# Shaping a nanobody against an AprI/Inh family inhibitor

The starting design is a 112-residue nanobody that sits across a loop and the adjoining strands of an AprI/Inh family metalloprotease inhibitor from the Pseudomonas chlororaphis group. All structures and binding outcomes here are computed, not measured.

Target: MTPHTLSCKTATWLLATLTIFYGALTMASSLRLADPSELVGHWQLQQAADPANGCTLDLLQNAALGDGAECLSKWIGEAAVGWFPEPDGIAITGREGSKVIFFSRQKDGLYEARLKSDGLIVLQRAAN

Starting design: EVQLVESGGGLVQAGGSLRLSCVASGIAIGDYAMAWYRQPPGNERDWVATIWGDKTFYADSVKGRFTVSRDNAKNTLYLQMNSLEPEDTATYYCWDSYANIWGQGTLVTVSS

This is the structural model for those sequences.
Amino acid sequence: MTPHTLSCKTATWLLATLTIFYGALTMASSLRLADPSELVGHWQLQQAADPANGCTLDLLQNAALGDGAECLSKWIGEAAVGWFPEPDGIAITGREGSKVIFFSRQKDGLYEARLKSDGLIVLQRAAN
Amino acid sequence: EVQLVESGGGLVQAGGSLRLSCVASGIAIGDYAMAWYRQPPGNERDWVATIWGDKTFYADSVKGRFTVSRDNAKNTLYLQMNSLEPEDTATYYCWDSYANIWGQGTLVTVSS
């Protein structure tokens, strides 16, 4: 084996490795952070068990929850008072400002979360 | 206009099976939650089963006996009901979460 052959194989490996790392570094996650104005308004809040007996949940411009906050609070077992957008989701906050549940974006206008019981709940824009 | 039409109800002996269908029009079913409910005679409407995307959920009283499914190409929700009991006697309703609408119902009667 000649020193020239080893140098070629080593250089090829390094270039391929750098290309992979550079490509991975430039393919940053395309997490979507919604503007609050896109999320403000009336949503339908439903559980997978008995989804027809859900609530309207109001996301207010001042980052508070409006109508439906008591409904959500009952389901999660702790106070739900506020909200804010996060990458690929909506965080719900409690009285102390901590995140109490996170709704993951499935698509525009459709978000999902899991209760402590592992029950699925969904937040979605209504048809009207 | 969105409409849901249930079919497949009827009289069946205890231990028998039925398959209910709910045909949707005016929407394409798919990602939205759809559910089956039932109203026994003289009682309130009770939740039976939900399908949400590829996930399914069942009331405890029907787990292992009922299967909810859908065929997006036919725009149809199904409820396969096996090992039917007289307590399963009810009018069965399809519900759609997107439009928040109900079908007209289909009567299932299970005789002992």
């Amino acid at each position: 084996m000649t020193p020239h052959t080893l140098s070629c194989k080593t250089a090829t490996w390094l270039l391929a490795t750098l290309t992979i790392f550079y490509g991975a570094l430039t393919m940053a996650s395309s997490l979507r952070l919604a503007d609050p104005s896109e999320l403000v308004g009336h949503w339908q809040l439903q559980q997978a068990a008995d989804p027809a007996n859900g609530c309207t949940l109001d996301l207010l411009q001042n980052a508070a929850l409006g109508d439906g906050a008591e409904c959500l609070s009952k389901w999660i077992g702790e106070a739900a008072v506020g909200w804010f957008p996060e990458p690929d989701g909506i965080a719900i906050t409690g009285r102390e400002g901590s995140k109490v549940i996170f709704f993951s974006r499935q698509k525009d206008g459709l978000y999902e979360a899991r209760l402590k019981s592992d029950g699925l709940i969904v937040l979605q824009r209504a048809a009207n | 206009e969105v409409q849901l039409v249930e079919s497949g109800g009827g009289l069946v002996q205890a231990g028998g099976s039925l398959r209910l269908s709910c045909v949707a029009s005016g929407i394409a079913i798919g990602d939205y939650a759809m559910a089956w409910y039932r109203q026994p005679p003289g009682n309130e409407r009770d939740w039976v089963a939900t399908i949400w995307g590829d996930k399914t959920f069942y009331a405890d009283s029907v787990k292992g006996r009922f299967t909810v499914s859908r065929d997006n190409a036919k725009n149809t929700l199904y409820l396969q009901m096996n090992s039917l009991e007289p307590e399963d006697t009810a009018t069965y309703y399809c519900w759609d979460s997107y439009a928040n609408i109900w079908g007209q119902g289909t009567l299932v009667t299970v005789s002992s």

Numbering is sequential along each chain, with no antibody scheme. Target residues are labelled as such; all others are the binder's.

The target's loop from Ala48 to Ala52 rests against Ala35, Tyr37, Trp47, Thr50, Trp95 and Trp102. In CDR2, Trp52 and Phe57 extend onto the target's strands. Asp31 and Lys55 form salt bridges with the target's Lys107 and Glu112 respectively, and Tyr98 touches target Ala127.

Each step tests mutations on the incumbent, the best design so far.

## CDR3 and CDR2 along the target's strands

Step 1 tries Ser97Asn + Ala99Asn, and the predicted binding verdict is an improvement. Ser97 only grazes target Gln46, whereas the longer Asn97 hydrogen-bonds to it. Position 99 has no lasting contact either way. The new bond is a plausible cause, though the mutations are not tested separately. Both carry forward.

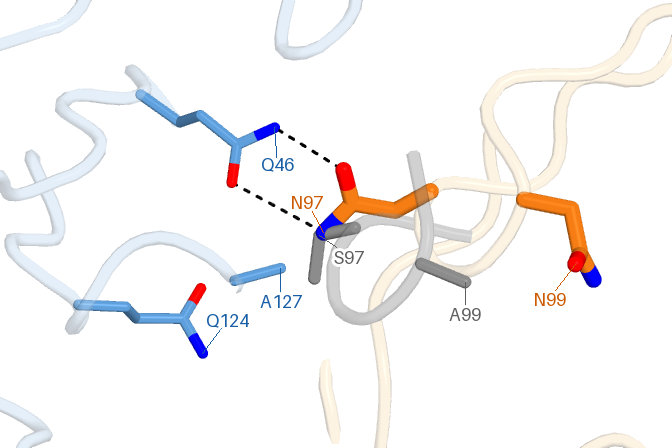
Ser97Asn + Ala99Asn near target Gln46, Gln124 and Ala127, with old side chains gray, new ones orange and target residues blue. Here and below, any dashes link polar atoms that lie close in one sampled model; the text counts only contacts that most of the models share.

If Thr50Met + Trp52Tyr goes ahead in step 2, the incumbent is predicted to remain by far the better binder. The variant has no reliable placement on the target. Methionine lacks the hydroxyl with which Thr50 can bond to the backbone of target Ala48, and tyrosine replaces a broader ring lying on the target's Gln46, Ala48 and Val122. Either change could be responsible, and neither is kept.

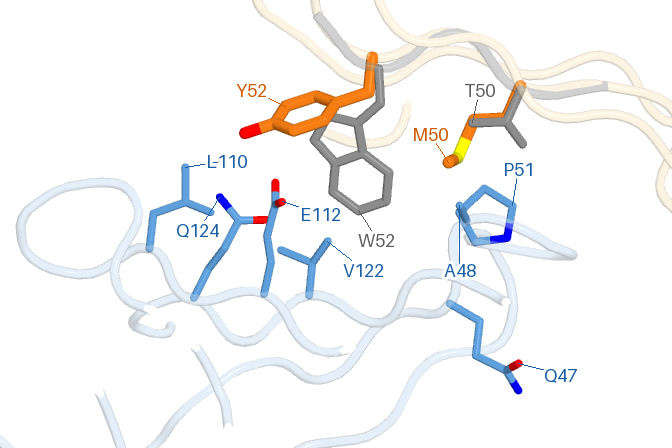
Thr50Met + Trp52Tyr, laid onto the earlier pose near target Ala48, Pro51 and Val122.

In step 3, predicted affinity for the Phe57Trp + Asn97His variant drops sharply. Trp57 meets the target's Ala48 and Leu120 just as phenylalanine does. His97 keeps the hydrogen bond to target Gln46 and adds packing there and on target Gln44. The contacts do not explain the loss, and the incumbent stays.

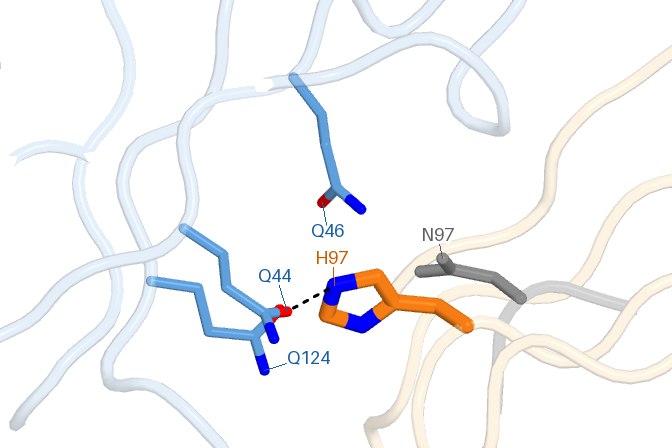
Asn97His beside the target's Gln44, Gln46 and Gln124.

## Position 52 and the residues around the target loop

Step 4 brings Trp52Leu, and predicted affinity worsens. Where tryptophan lies against the target's Gln46, Ala48 and Val122, leucine only brushes target Glu112 and Val122. It probably fits this surface too loosely, and it is dropped.

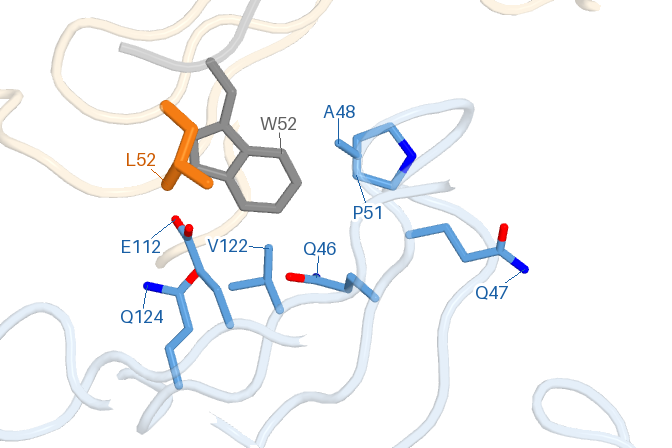
Trp52Leu among the target's Gln46, Ala48, Glu112 and Val122.

For Trp52Phe + Trp95Tyr in step 5, the computed verdict is weaker binding. Phe52 keeps target Val122 but trades the target's Gln46 and Ala48 for its Leu110, Glu112 and Leu120. Tyr95 retains tryptophan's contacts with target Pro51 and Ala52, though with a smaller ring. The cost cannot be assigned to one mutation, and both are discarded.

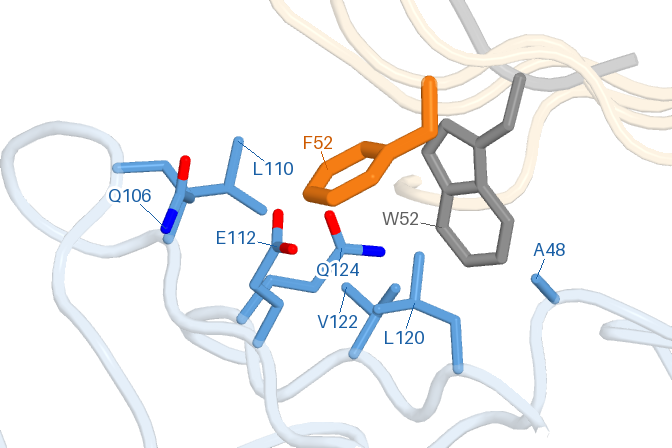
Trp52Phe near the target's Leu110, Glu112, Leu120 and Val122.

Should Asn97Thr go ahead in step 6, the incumbent is expected to stay the better binder. In place of asparagine's bond to target Gln46, Thr97 makes backbone hydrogen bonds with target Gln44 and Gln46 and touches target Pro51. Meanwhile Trp52 loses the target's Gln46 and Ala48, suggesting that a local gain disturbs packing elsewhere. Asn97 stays.

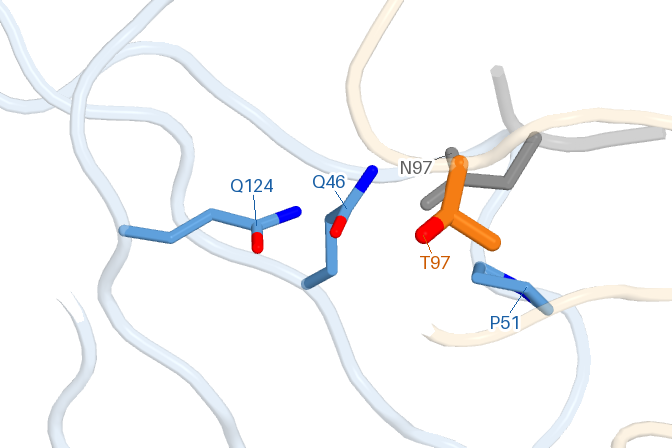
Asn97Thr beside the target's Gln46, Pro51 and Gln124.

In step 7, predicted affinity for Trp52Gln + Trp95Leu falls steeply. No dependable bound arrangement emerges. Two large rings go at once, one from beside target Val122 and one from target Pro51 and Ala52, which probably removes too much nonpolar surface. The incumbent keeps both.

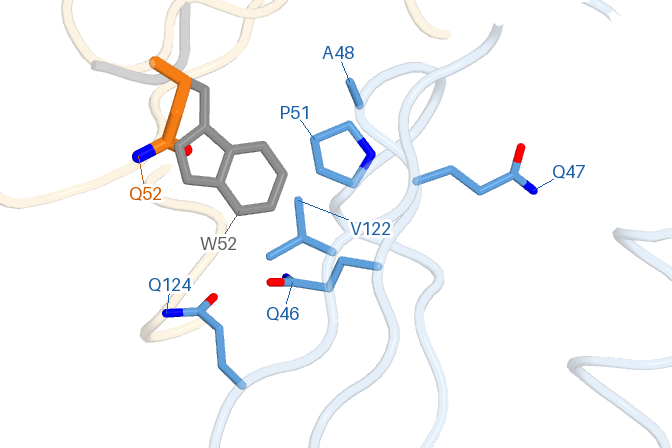
Trp52Gln, laid onto the earlier pose near target Gln46, Ala48 and Val122.

Step 8 enters Thr50Asp + Phe57Ile, and modelled affinity worsens greatly. The binder's position on the target becomes uncertain. Aspartate puts a negative charge near the backbone of target Ala48, where shedding water may be costly, and isoleucine removes the ring covering target Ala48 and Leu120. Neither is adopted.

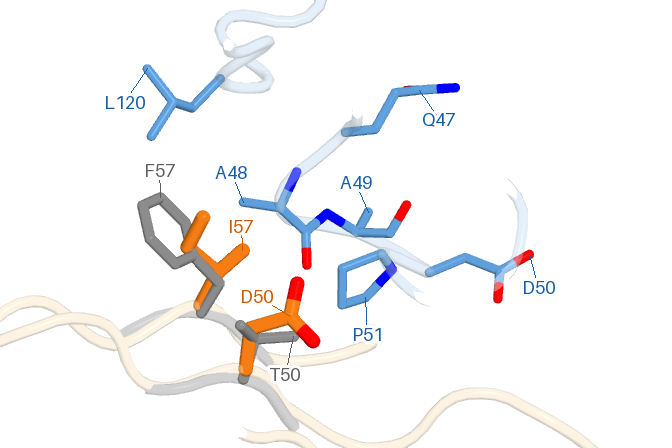
Thr50Asp + Phe57Ile, laid onto the earlier pose near target Ala48, Asp50 and Leu120.

Step 9 tests Trp52Ile + Asn100Lys, and the predicted verdict is better binding. Ile52 keeps the contact with target Ala48, while Lys100 reaches target Gln44 from a position that had no stable partner. Thr50 and Asn97 add packing on target Ala48 and Gln46 respectively, although Trp95 loses target Pro51. Lysine's reach may help, as may isoleucine's compact shape, but they share the credit. Both join the incumbent.

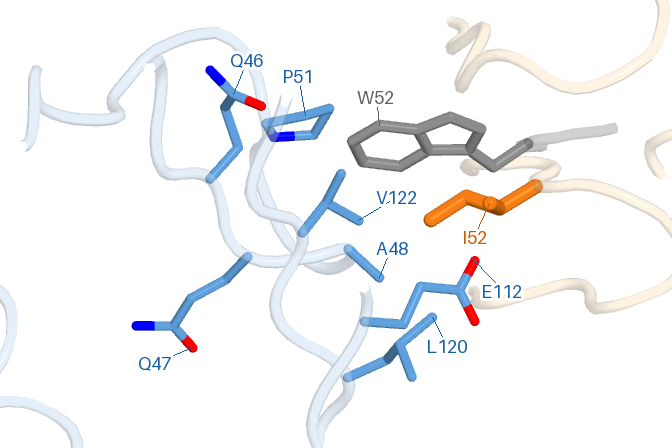
Trp52Ile near the target's Gln46, Ala48 and Val122.

## The flanks of the interface

If Phe57Leu + Lys100Asn goes ahead in step 10, the incumbent is predicted to bind better than the variant. Leu57 holds target Ala48 but lets go of target Leu120, and Asn100 gives up target Gln44. New contacts elsewhere, including a backbone hydrogen bond between Ala33 and target Gln124, apparently do not compensate. Phe57 and Lys100 remain.

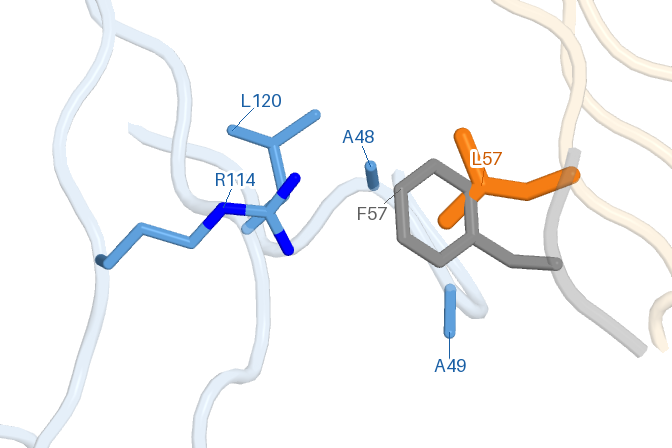
Phe57Leu near the target's Ala48 and Leu120.

In step 11, predicted affinity for the Lys55Thr + Asn97Leu variant goes far down. The variant finds no convincing pose. Threonine cannot form the salt bridge with target Glu112, and leucine's side chain cannot hydrogen-bond to target Gln46. Losing both polar links is a likely cause, and the pair is set aside.

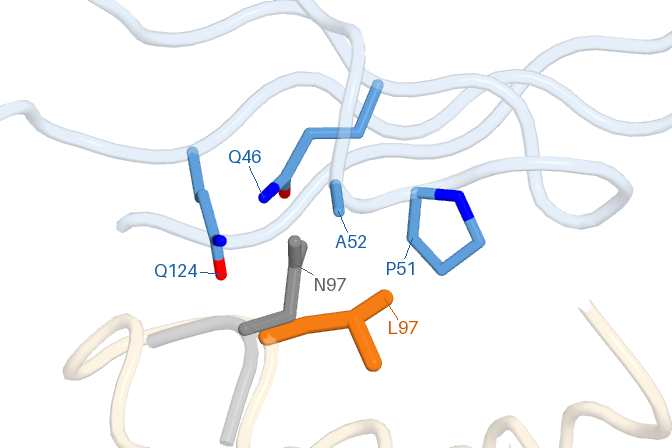
Asn97Leu near the target's Gln46, Pro51 and Gln124.

Step 12 introduces Thr50Tyr + Lys100Asn, and computed affinity worsens markedly. Again the complex cannot be placed with confidence. Tyrosine is probably too bulky for the spot where Thr50 meets target Ala48, and the lysine that touches target Gln44 is gone too. The incumbent is unchanged.

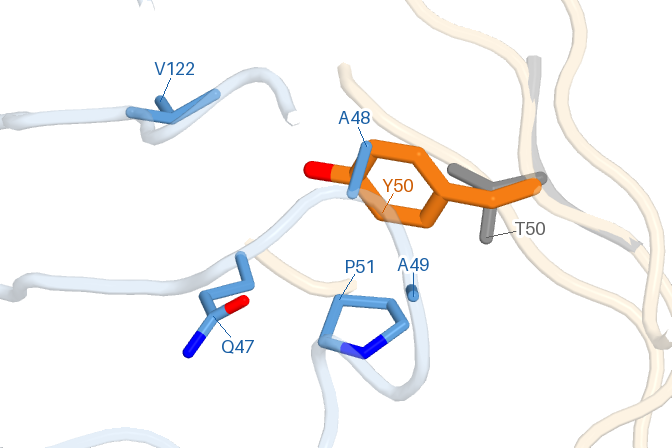
Thr50Tyr, laid onto the earlier pose near target Ala48, Ala49 and Pro51.

For Ala28Ile in step 13, the predicted binding verdict is worse. Neither side chain at this CDR1 position holds a contact with the target, so the contacts offer no explanation. Ala28 stays.

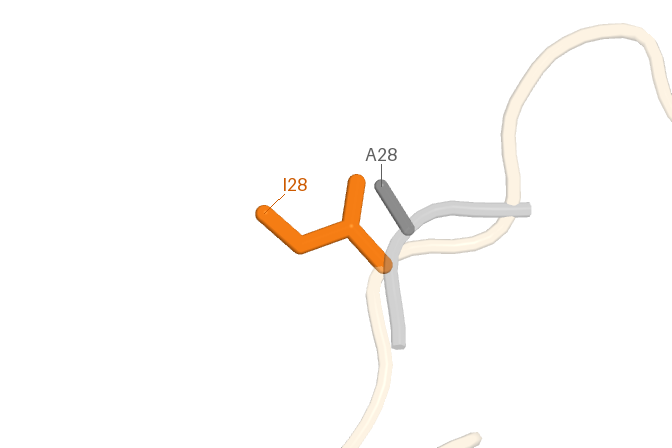
Ala28Ile, with the old binder laid onto the new pose and no target residue close enough to draw.

## CDR3 and CDR1 at the target's C-terminal end

If Asn97Ser + Tyr98Phe goes ahead in step 14, the incumbent is predicted to be outperformed. Position 97, serine once more, switches its hydrogen bond from target Gln46 to target Gln124. Where Tyr98 touches just target Ala127, Phe98 lies along the target's Arg125, Ala126 and Ala127 and makes a backbone-to-backbone hydrogen bond with the last. Trp95 also regains target Pro51. CDR3 seems to settle better against the end of the target chain, and both mutations carry forward.

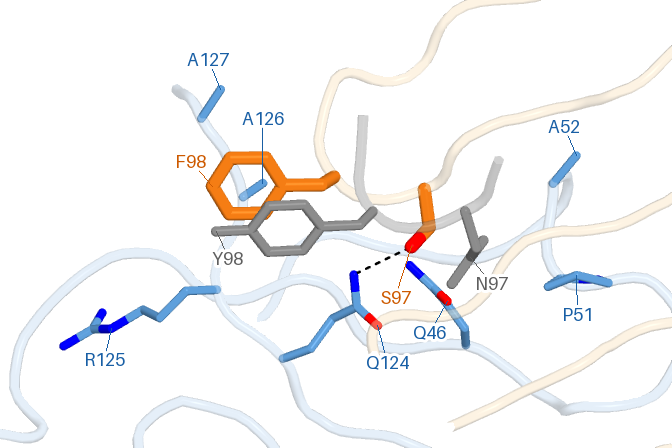
Asn97Ser + Tyr98Phe beside target Gln46 and the target stretch from Gln124 to Ala127.

In step 15, predicted affinity for Tyr32Ser + Ser97Asp drops steeply. Asp97 bonds to both target Gln46 and Gln124, but Ser32 abandons tyrosine's packing on target Leu110 and Gln124. Ile52 and Trp95 also lose target Val122 and Pro51 respectively. Extra hydrogen bonding seems a poor exchange for this packing, especially if it partly buries a charge. Neither mutation is kept.

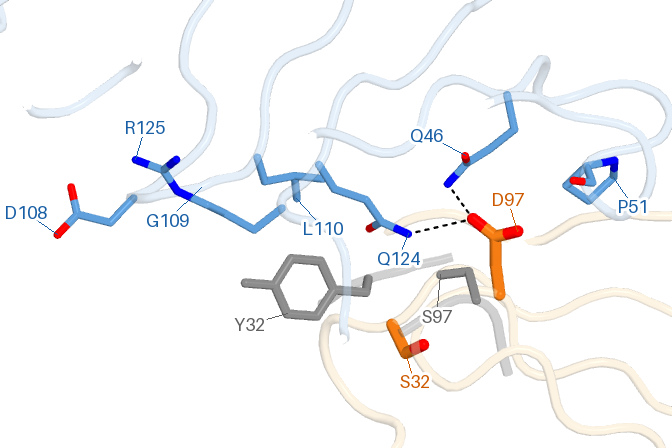
Tyr32Ser + Ser97Asp near the target's Gln46, Leu110 and Gln124.

Step 16 brings Ala33Pro, and predicted affinity improves. Alanine scarcely reaches the target's Gln46 and Gln124, while proline sits against target Val122 and Gln124. Asp31 loses its packing on target Lys107, yet the net gain belongs to this one mutation. Proline's ring probably fills a small gap and may also stiffen CDR1. It enters the incumbent.

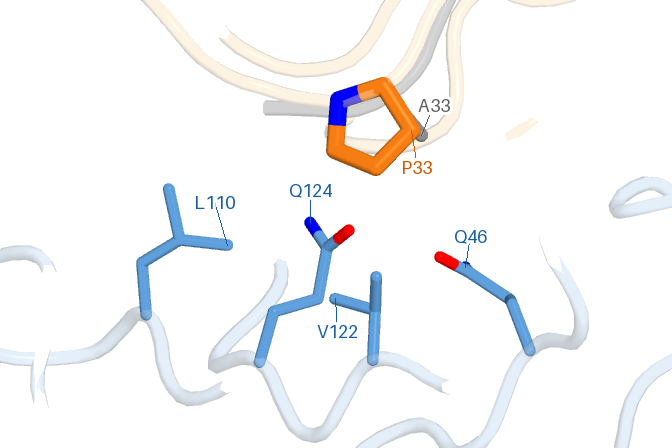
Ala33Pro near the target's Gln46, Val122 and Gln124.

For Pro33Thr + Lys55Met in step 17, the modelled verdict is weaker binding. Thr33 hydrogen-bonds to target Gln46 and Gln124 but leaves target Val122. Met55 exchanges the salt bridge with target Glu112 for packing on target Leu120. Asp31 gains a salt bridge with target Lys107, but Ser97 and Phe98 lose their hydrogen bonds to the target. The new polar contacts appear to come at the expense of existing ones, and the incumbent stands.

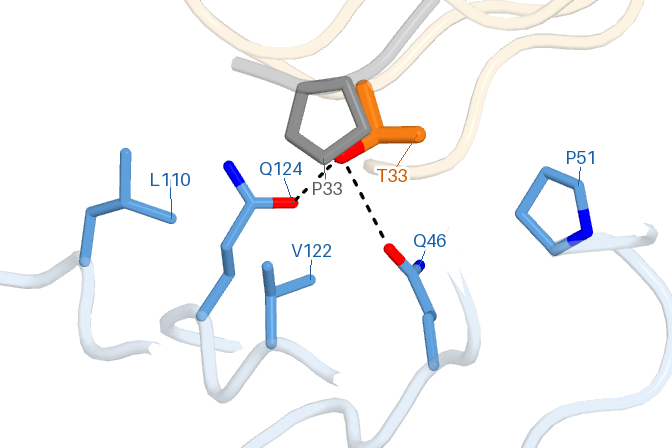
Pro33Thr among the target's Gln46, Pro51, Val122 and Gln124.

Should Pro33Tyr + Trp95Tyr go ahead in step 18, the incumbent is expected to be much the better binder. Tyr33 spreads over the target's Gln46, Pro51 and Val122, and Tyr95 keeps target Pro51 and Ala52. Ser97 and Phe98 trade their bonds with target Gln124 and Ala127 for backbone bonds with target Gln46 and Gln44. The altered rings may be pushing CDR3 out of place, and both are dropped.

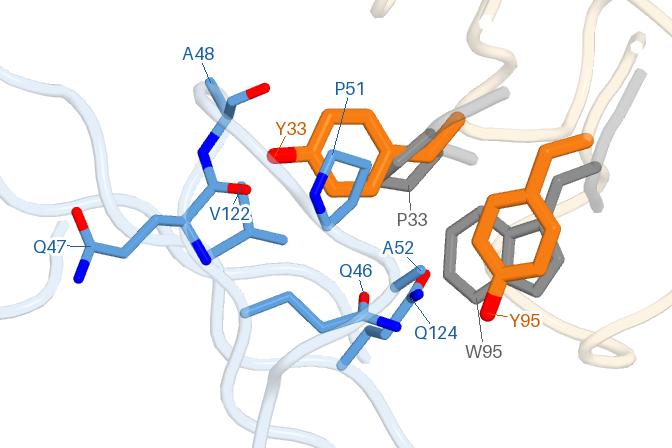
Pro33Tyr + Trp95Tyr near the target's Gln46, Pro51, Ala52 and Val122.

In step 19, predicted affinity for Ile52Phe + Phe98Tyr stays about the same. Phe52 leaves target Ala48 and covers the target's Leu110, Glu112, Leu120 and Val122. Tyr98 reproduces phenylalanine's contacts, backbone bond included, which suggests that the hydroxyl matters little here. With no clear gain, the incumbent is retained.

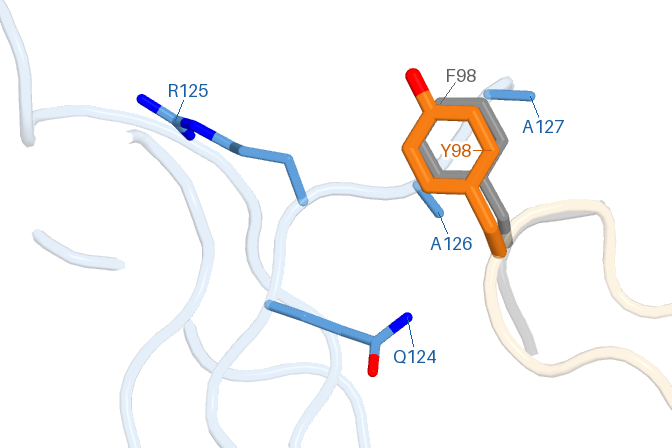
Phe98Tyr along the target's Gln124, Arg125, Ala126 and Ala127.

## What this target wants from a binder

The best design is the one from step 16, with a confidently modelled interface and far better predicted binding than the start. It carries Ala33Pro + Trp52Ile + Tyr98Phe + Ala99Asn + Asn100Lys, with position 97 back at serine.

Final design: EVQLVESGGGLVQAGGSLRLSCVASGIAIGDYPMAWYRQPPGNERDWVATIIGDKTFYADSVKGRFTVSRDNAKNTLYLQMNSLEPEDTATYYCWDSFNKIWGQGTLVTVSS

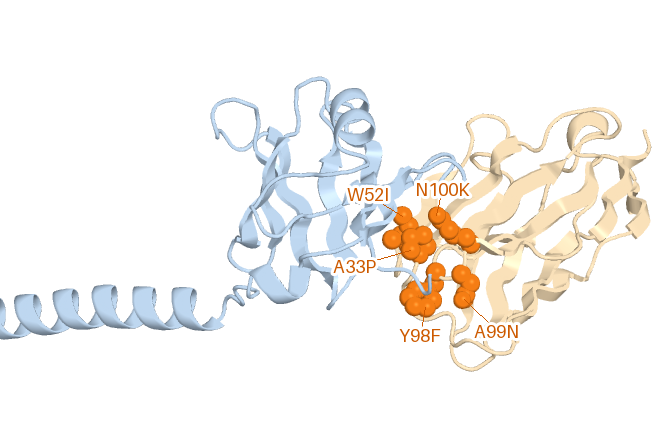
The whole final complex, with the target pale blue, the binder pale orange and side chains that differ from the start as orange spheres.

The predictions favor a largely aromatic cradle for the target loop around Pro51, built from Tyr37, Trp47, Trp95 and Trp102 with a small Ala35. Of these, only Trp95 is varied, and its replacements lose each time, always alongside another mutation. Position 50 appears to need a small, neutral hydrogen-bonding side chain like threonine for the backbone of target Ala48.

Over the strands, they favor compact Pro33 against target Val122 and Gln124, Tyr32 beside it, and Phe57 spanning target Ala48 and Leu120. Position 52 suits a nonpolar side chain of the right shape: isoleucine and phenylalanine both appear in top designs, while leucine falls short of tryptophan. In CDR3, they favor serine or asparagine at 97 facing the target's glutamines, and an aromatic ring at 98 along the target's C-terminal end. Lys55 pairs with target Glu112, and Lys100 packs against and hydrogen-bonds to target Gln44.

The predictions argue against bulk or charge at 50, large rings at 33 and stripping aromatic cover from 32, 57 or 95, though this evidence comes from paired mutations. They also warn against adding hydrogen bonds at the cost of the packing around them.